The target is an FCD domain-containing protein from Paraburkholderia, or possibly one domain of it. Its site is a mostly helical surface where charged side chains surround a hydrophobic patch.

Target sequence: MERLFLTRSRAIEKIMVRRRVVSDALDDRHATDTDALRAELAELERMLLDVRAGRANEFVIHESVAQHCFVMPD

Starting antibody Fv: VH: EVQLVQSGAEVKKPGASVKVSCKASGYTFTDHWFHWVRQAPGQGLEWIGGIFTDSGHAFYRRKFQGRVTMTADTSTSTVYMELSSLRSEDTAVYYCARNYDDFFPFAYWGQGTLVTVSS VL: DVQVTQSPSSLSASVGDRVTITCRSSESLLESLLELLFSWYLHKPGKAPQLLIYEASNLASGVPDRFSGSGSGTDFTLTISSLQPEDFATYYCQQDNFLLYTFGQGTKVEIK

Computed backbone of the complex, before any changes:
């Protein structure tokens, strides 16, 4: 598991990039596992709001390698 | 003090492209979101898209997807918006804006750039 | 896409009047966070827009306290308790939908 230390703005950008990937995968005509993708999309959206609100200061992004992200104070 | 200074007014013909610049000063340029907003005559404010300056990742309103490109040049602390295939309804004042660090409202604004598209 | 409906589109008022402007979002996001996503701006001809209210009710730096914001769920309100000569302008609400932004149509506040 990779560990990343990010500013809040950079953490938000990272979640948004993953959200775009998942959203694009849902629009694919050959998509499988659409229930899993919709669940991940909802999780990313909640994660984005929690990080923006300061309610969460860490999260995990699942790509080819799991990335454990920590939001630096300030 | 954060300052955003935009390039000067432009007059273009339909079908051309325009590229507006927004130079930032008074802070570290990277790790910020910049946005472009326009106002056509007699119309309200319309968000076009935004860009994260560190990565260069941009997000656009669907209406502009395929016609707009946003870029950032960290060496000059400048963001750009290019709008192609111009039409008369693209006549507007174009603003750049930047978010505040802890919140994402548009706290800092450029002075605006008038783009006129006329035959 | 999120729709944000602002009303009224214009109003006439006198100095000293209480002014109320409303916005309604077409979508209800997580209820505990919708207030974080809503902002108000003032715009005068020939000038850049100015942030007034963020997170539904917080005054931006340098904004006088005659401005106040409130709201929850999908309904948000901007109030000017006693209108001043410098307050004649067009007002916009803005909703943030996962960093995709939508402005209301605007409310022009004019001298009666």
């Amino acid at each position: 598991m990779e560990r990343l230390f990010l500013t809040r703005s950079r953490a938000i950008e990272k979640i948004m990039v993953r959200r775009r990937v998942v959203s694009d995968a849902l629009d694919d005509r050959h998509a499988t596992d659409t229930d899993a993708l919709r669940a991940e999309l909802a999780e990313l959206e909640r994660m984005l709001l929690d990080v923006r609100a300061g309610r969460a200061n860490e999260f995990v992004i699942h790509e080819s390698v799991a990335q454990h992200c920590f939001v630096m104070p300030d | 003090e954060v300052q955003l200074v935009q390039s000067g007014a432009e007059v273009k013909k339909p079908g051309a492209s325009v590229k507006v610049s927004c130079k930032a000063s008074g802070y570290t340029f990277t790790d910020h979101w910049f946005h472009w907003v326009r106002q056509a005559p007699g119309q309200g404010l319309e968000w076009i898209g935004g860009i994260f300056t560190d990565s260069g990742h941009a997000f656009y309103r669907r209406k502009f997807q395929g016609r707009v490109t946003m870029t950032a040049d960290t060496s000059t602390s400048t963001v750009y918006m290019e709008l192609s295939s111009l039409r008369s309804e693209d006549t507007a004042v174009y603003y750049c804006a930047r978010n505040y660090d802890d919140f994402f409202p548009f706290a800092y604004w450029g002075q605006g750039t008038l783009v006129t598209v006329s035959s | 896409d999120v729709q944000v409906t602002q009303s009224p589109s214009s109003l006439s008022a006198s100095v000293g009047d209480r002014v109320t402007i409303t916005c309604r979002s077409s979508e209800s996001l997580l209820e505990s966070l919708l207030e974080l996503l809503f902002s108000w701006y003032l715009h005068k001809p020939g000038k850049a827009p100015q942030l007034l209210i963020y997170e539904a009710s917080n005054l931006a730096s340098g904004v006088p306290d005659r401005f106040s914001g409130s709201g929850s769920g999908t309904d948000f309100t901007l109030t000017i308790s006693s209108l001043q000569p410098e307050d004649f302008a067009t007002y916009y609400c803005q909703q943030d939908n996962f960093l995709l932004y939508t402005f209301g149509q605007g409310t022009k506040v004019e001298i009666k």

Numbering is sequential along each chain, and residues labeled VH or VL belong to the antibody. All structures and binding effects here come from computation, not experiment.

At the start, VH meets target R10, E13, M16 and R20, largely through CDR-H2, while VL also touches M16 and covers the area around L48, L49 and R52. Each design is built from and compared with the best so far, the incumbent.

The first design combines VH S55I and F59N in CDR-H2. The serine hydrogen-bonds to target E13, and the phenylalanine lies against target M16 and R20. The predicted effect is strongly negative, and no reliable binding mode emerges. Losing either the hydroxyl or the aromatic surface could be responsible.

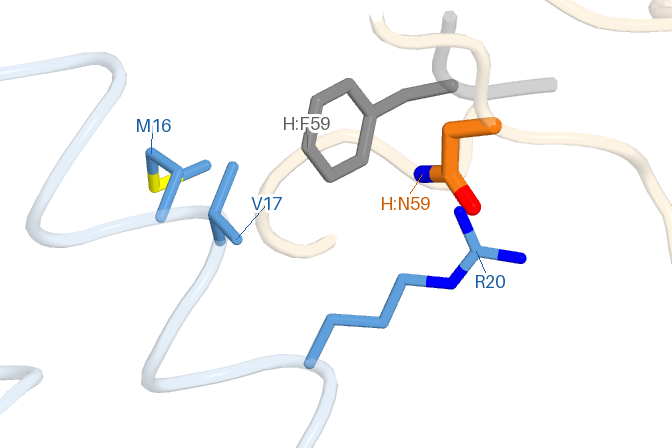
VH F59N beside target M16, V17 and R20, with the old side chain gray, the new one orange and target residues blue. The close-ups each come from a single predicted structure, whose polar contacts are dashed; the text follows the consensus of the predictions, so the two can differ.

Next come VH D31N, at a CDR-H1 salt bridge to target R10, and VH F59L, at the ring touching target M16 and R20. The pair is expected to reduce affinity. The antibody's placement is uncertain, so contacts cannot explain this, though asparagine lacks the charge and leucine offers less flat surface.

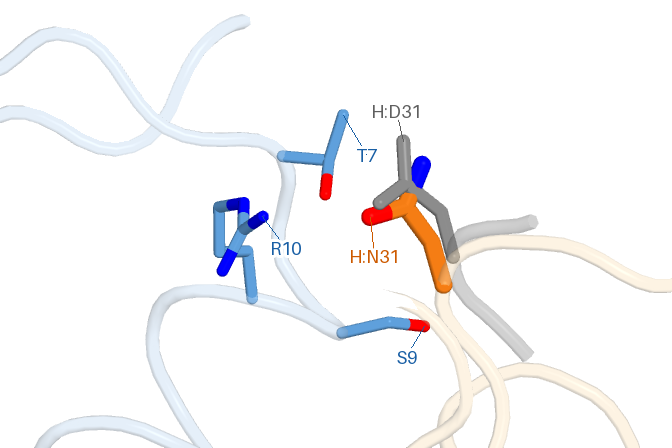
VH D31N with target T7, S9 and R10.

VH F59Q changes the same ring, this time alongside VL D96Y, which replaces a CDR-L3 aspartate paired with target R52. Predicted affinity is about unchanged, and the starting design stays. In a shifted pose, VH Q59 touches target R20, VL Y96 reaches target M16, and VL E55 takes over the R52 salt bridge. VH H57 loses its hydrogen bond to target E13, so gains and losses may cancel.

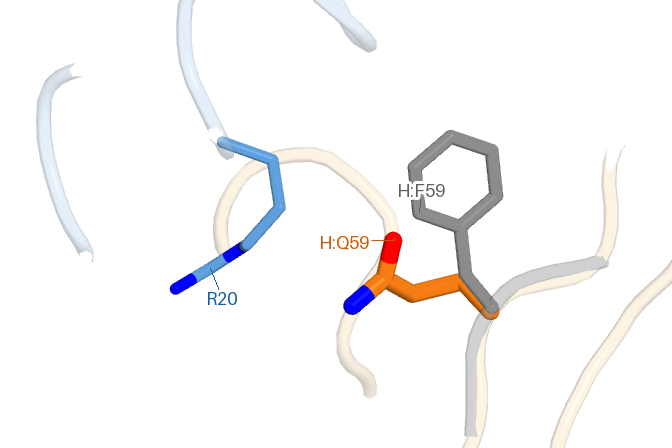
VH F59Q near target R20, with the old binder laid onto the new pose.

Another design pairs VH A58T with VL D96W. The alanine's backbone hydrogen-bonds to target R20, and the aspartate bridges to target R52. Here the predicted effect is positive, and both mutations enter the incumbent. VH T58 keeps the backbone bond, VL W96 rests against target M16 and L48, and VL E55 again picks up R52. Covering the hydrophobic patch while R52 still has a partner is a plausible benefit, although neither mutation is tested alone.

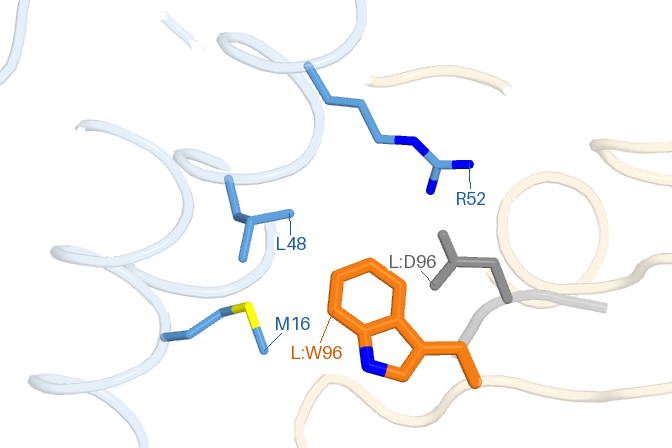
VL D96W with target M16, L48 and R52.

VL W96Y then changes that tryptophan on target M16 and L48, while VH F52E replaces a CDR-H2 ring spanning target S9, R10 and E13. This design is expected to reduce affinity sharply, and it yields no dependable pose. Glutamate may be repelled by E13, and tyrosine may cover less of the patch.

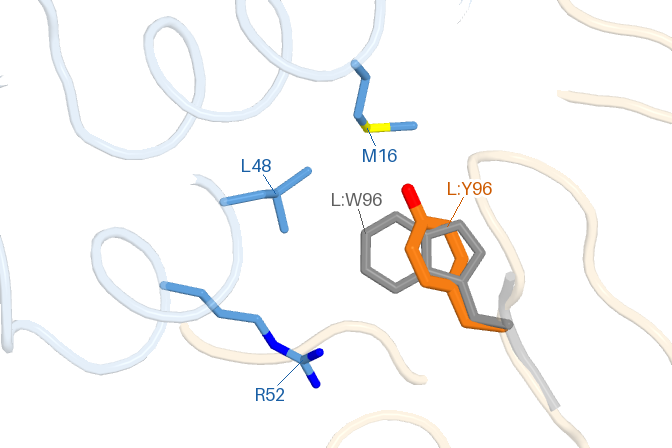
VL W96Y laid onto the earlier design's pose, with target M16, L48 and R52.

VH H57T is a single mutation at the CDR-H2 histidine that hydrogen-bonds to target E13 and touches V17. It is expected to enhance affinity and is carried forward. Threonine keeps the E13 bond but gives up V17, and VH D102 loses contact with target R8 and I12. These losses do not explain a gain; perhaps a compact hydroxyl side chain makes the bond with less strain.

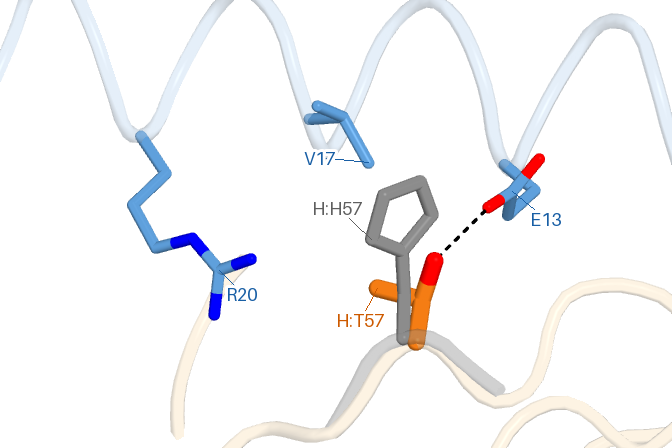
VH H57T with target E13, V17 and R20.

VH T57Y swaps that threonine, bonded to target E13, for tyrosine. The predicted effect is negative by a wide margin, with no trustworthy pose to inspect. Both residues have a hydroxyl, but tyrosine holds it much farther out, on a ring that may not fit.

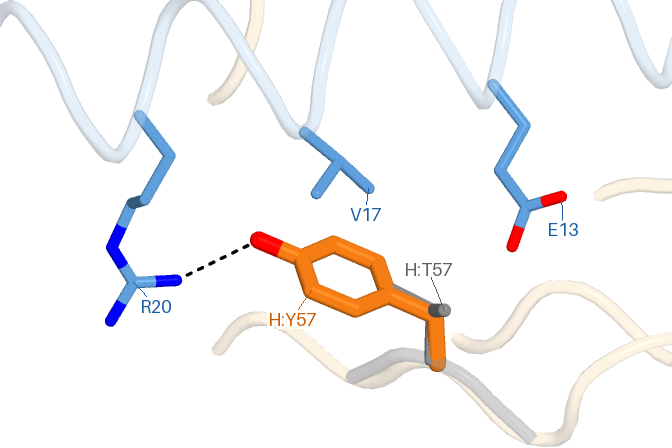
VH T57Y with target E13, V17 and R20.

VH T57R and F59D put charges in place of the threonine at target E13 and the phenylalanine at target M16 and R20. Together they are expected to reduce affinity greatly. The pose moves, and VH D59 forms a salt bridge with R20, but VH R57 lies on target V17 with its positive charge close to that same arginine. VH S55 also loses its E13 bond. Repulsion and lost contacts probably outweigh the new ion pair.

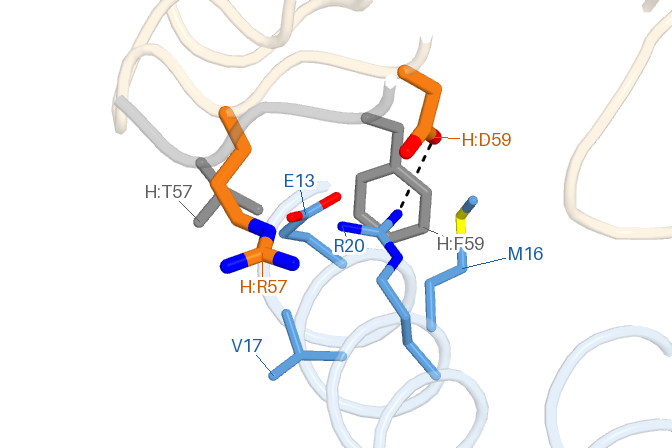
VH T57R and F59D with target E13, M16, V17 and R20.

In CDR-L3, VL F98Y adds a hydroxyl to a ring sitting among target R19, E45, L48 and L49. For this one atom, the predicted effect is strongly negative. Tyrosine keeps the other contacts but loses L49, and backbone hydrogen bonds disappear between VH T58 and target R20 and between VL L36 and target R52. The pocket may be unable to take a hydroxyl without disturbing both chains.

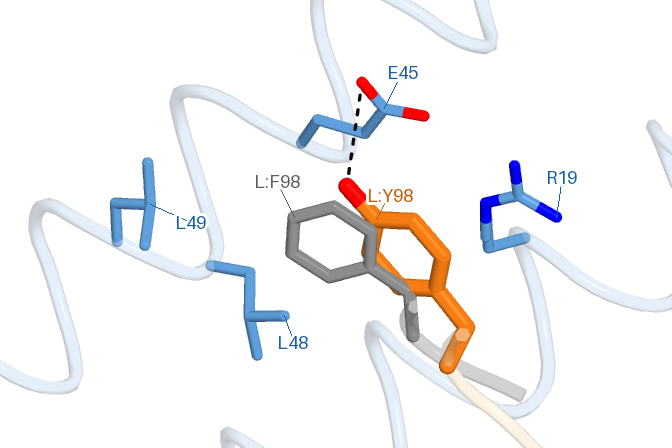
VL F98Y with target R19, E45, L48 and L49.

VH D31S and D54Y replace two aspartates. In the incumbent, the first hydrogen-bonds to target T7 and makes a backbone bond with S9, while the second forms a salt bridge with target R10. The predicted effect is roughly neutral, and neither is kept. VH S31 retains the backbone bond and VH Y54 lies along R10, where aromatic contact may compensate for the lost charge.

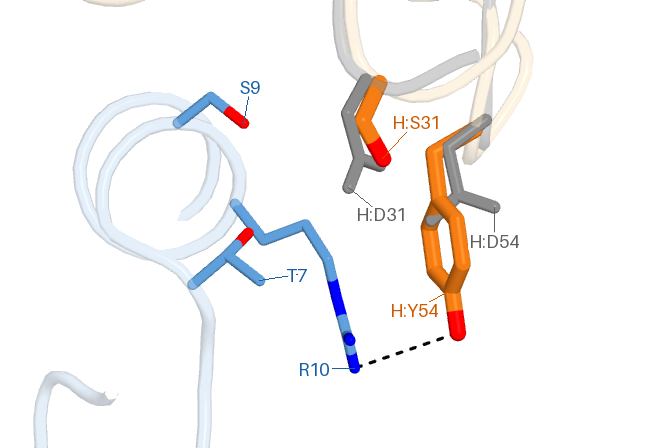
VH D31S and D54Y with target T7, S9 and R10.

VH F59W enlarges the ring on target M16 and R20, and VL L33R replaces a CDR-L1 leucine touching target L49. The combination is expected to reduce affinity substantially. The tryptophan touches M16, V17 and R20, but the arginine finds no stable partner, and VL L36 and L99 lose their links to target R52 and R20, respectively. Either the missing leucine or crowding by the larger ring could be at fault.

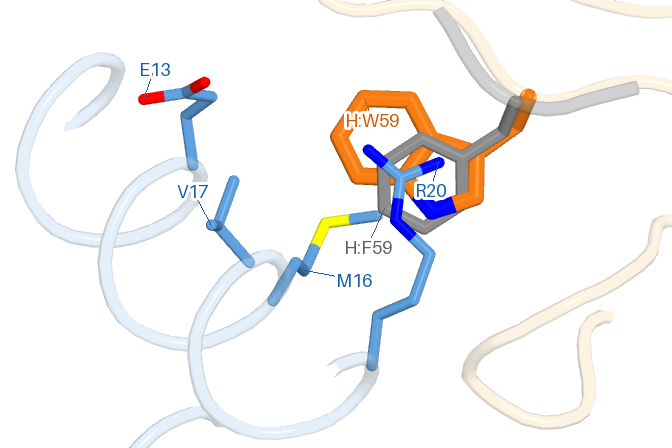
VH F59W with target E13, M16, V17 and R20.

VH F104W in CDR-H3 and VL L100D in CDR-L3 alter residues that have no consistent target contact in the incumbent. Their predicted effect is positive, and this design becomes the incumbent. Neither new residue steadily touches the target either, but VH D102 gains contact with target I12 and R52, while VH D31 loses its backbone bond with S9. An indirect effect on loop shape is possible, though the contacts leave the cause open.

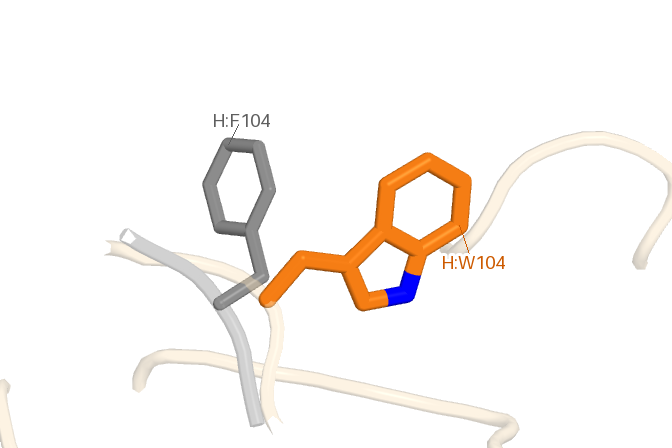
VH F104W, with no target residue close enough to draw.

VH F59K and D102A follow. The phenylalanine now covers target M16, V17 and R20, and the CDR-H3 aspartate hydrogen-bonds to target S9 and touches I12 and R52. A large negative effect is predicted, and the binding geometry is unresolved. Lysine could repel R20, while alanine cannot make a side-chain hydrogen bond.

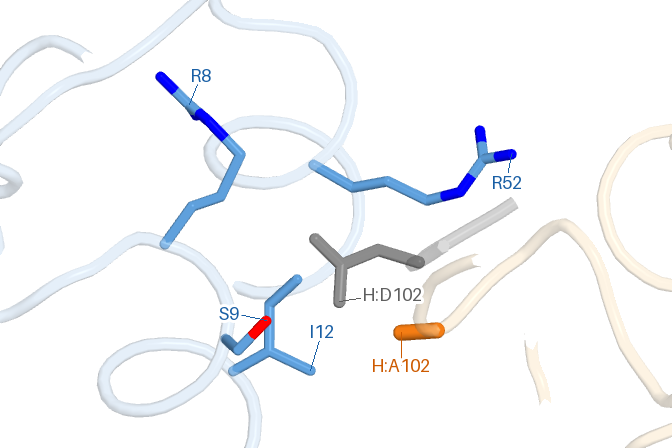
VH D102A with target R8, S9, I12 and R52.

VH D102F changes only that aspartate at target S9, I12 and R52. It is expected to reduce affinity. The ring touches target R8 in place of those partners, and VH D31 loses packing against target R10. A short polar side chain seems better matched to this spot.

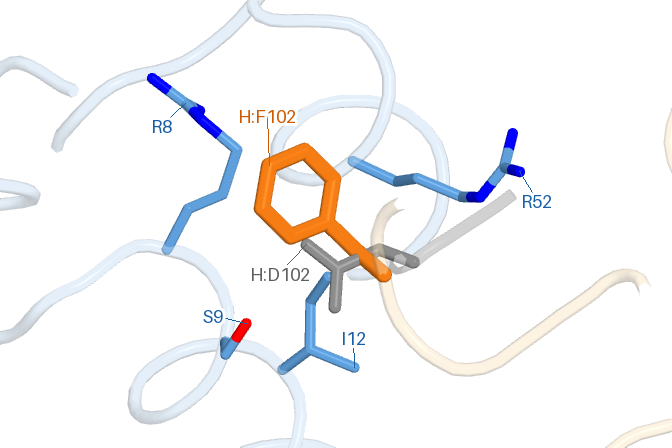
VH D102F with target R8, S9, I12 and R52.

VH T57H restores histidine where threonine bonds to target E13, and VL L33I changes the branching of the leucine on target L49. The predicted effect is strongly negative. Histidine still bonds to E13 and isoleucine still meets L49, but histidine also regains target V17 as VH F59 loses it. This fits the earlier preference for threonine, although isoleucine may contribute.

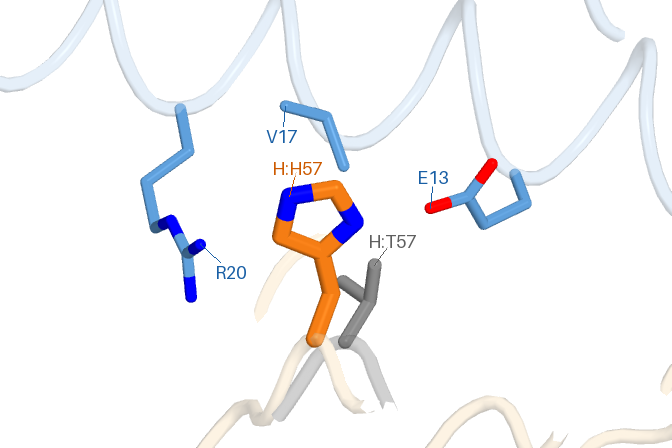
VH T57H with target E13, V17 and R20.

The best design overall carries VH H57T, A58T and F104W with VL D96W and L100D. Its interface is modeled with confidence, and it is expected to bind far better than the start.

Final design: VH: EVQLVQSGAEVKKPGASVKVSCKASGYTFTDHWFHWVRQAPGQGLEWIGGIFTDSGTTFYRRKFQGRVTMTADTSTSTVYMELSSLRSEDTAVYYCARNYDDFWPFAYWGQGTLVTVSS VL: DVQVTQSPSSLSASVGDRVTITCRSSESLLESLLELLFSWYLHKPGKAPQLLIYEASNLASGVPDRFSGSGSGTDFTLTISSLQPEDFATYYCQQWNFLDYTFGQGTKVEIK

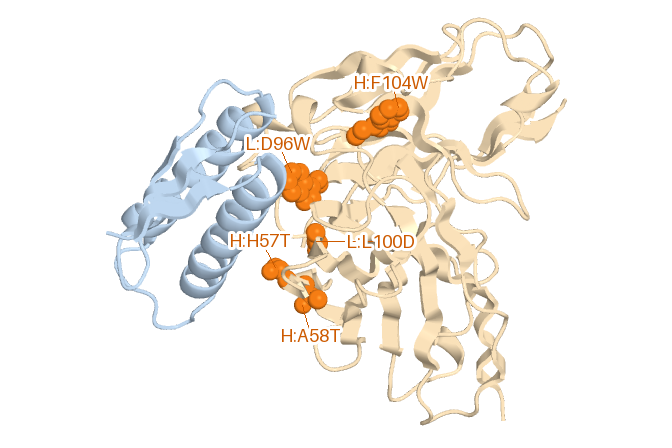
The final complex, with the target pale blue, the binder pale orange and side chains that differ from the start as orange spheres.

For this target, the predictions favor hydrophobic cover over M16, L48 and L49: tryptophan at VL 96, phenylalanine at VL 98 and VH 59, and leucine at VL 33. The evidence is cleanest for VL F98, since the others change only in pairs, and glutamine at VH 59 is tolerated in one combination.

Around that patch they favor compact polar partners: VH S55 and T57 for target E13, and VH D102 for target S9, with the VH F52 ring against both target residues. VL E55 pairs with target R52, and the VH T58 backbone holds R20. The acids at VH 31 and 54 near target R10 appear replaceable, while VH W104 and VL D100 are best kept together.

The predictions argue against a hydroxyl on the VL 98 ring and bulky residues at VH 57 or 102. Less certainly, they also disfavor charges at VH 52, VH 59 or VL 33, even when a new salt bridge can form.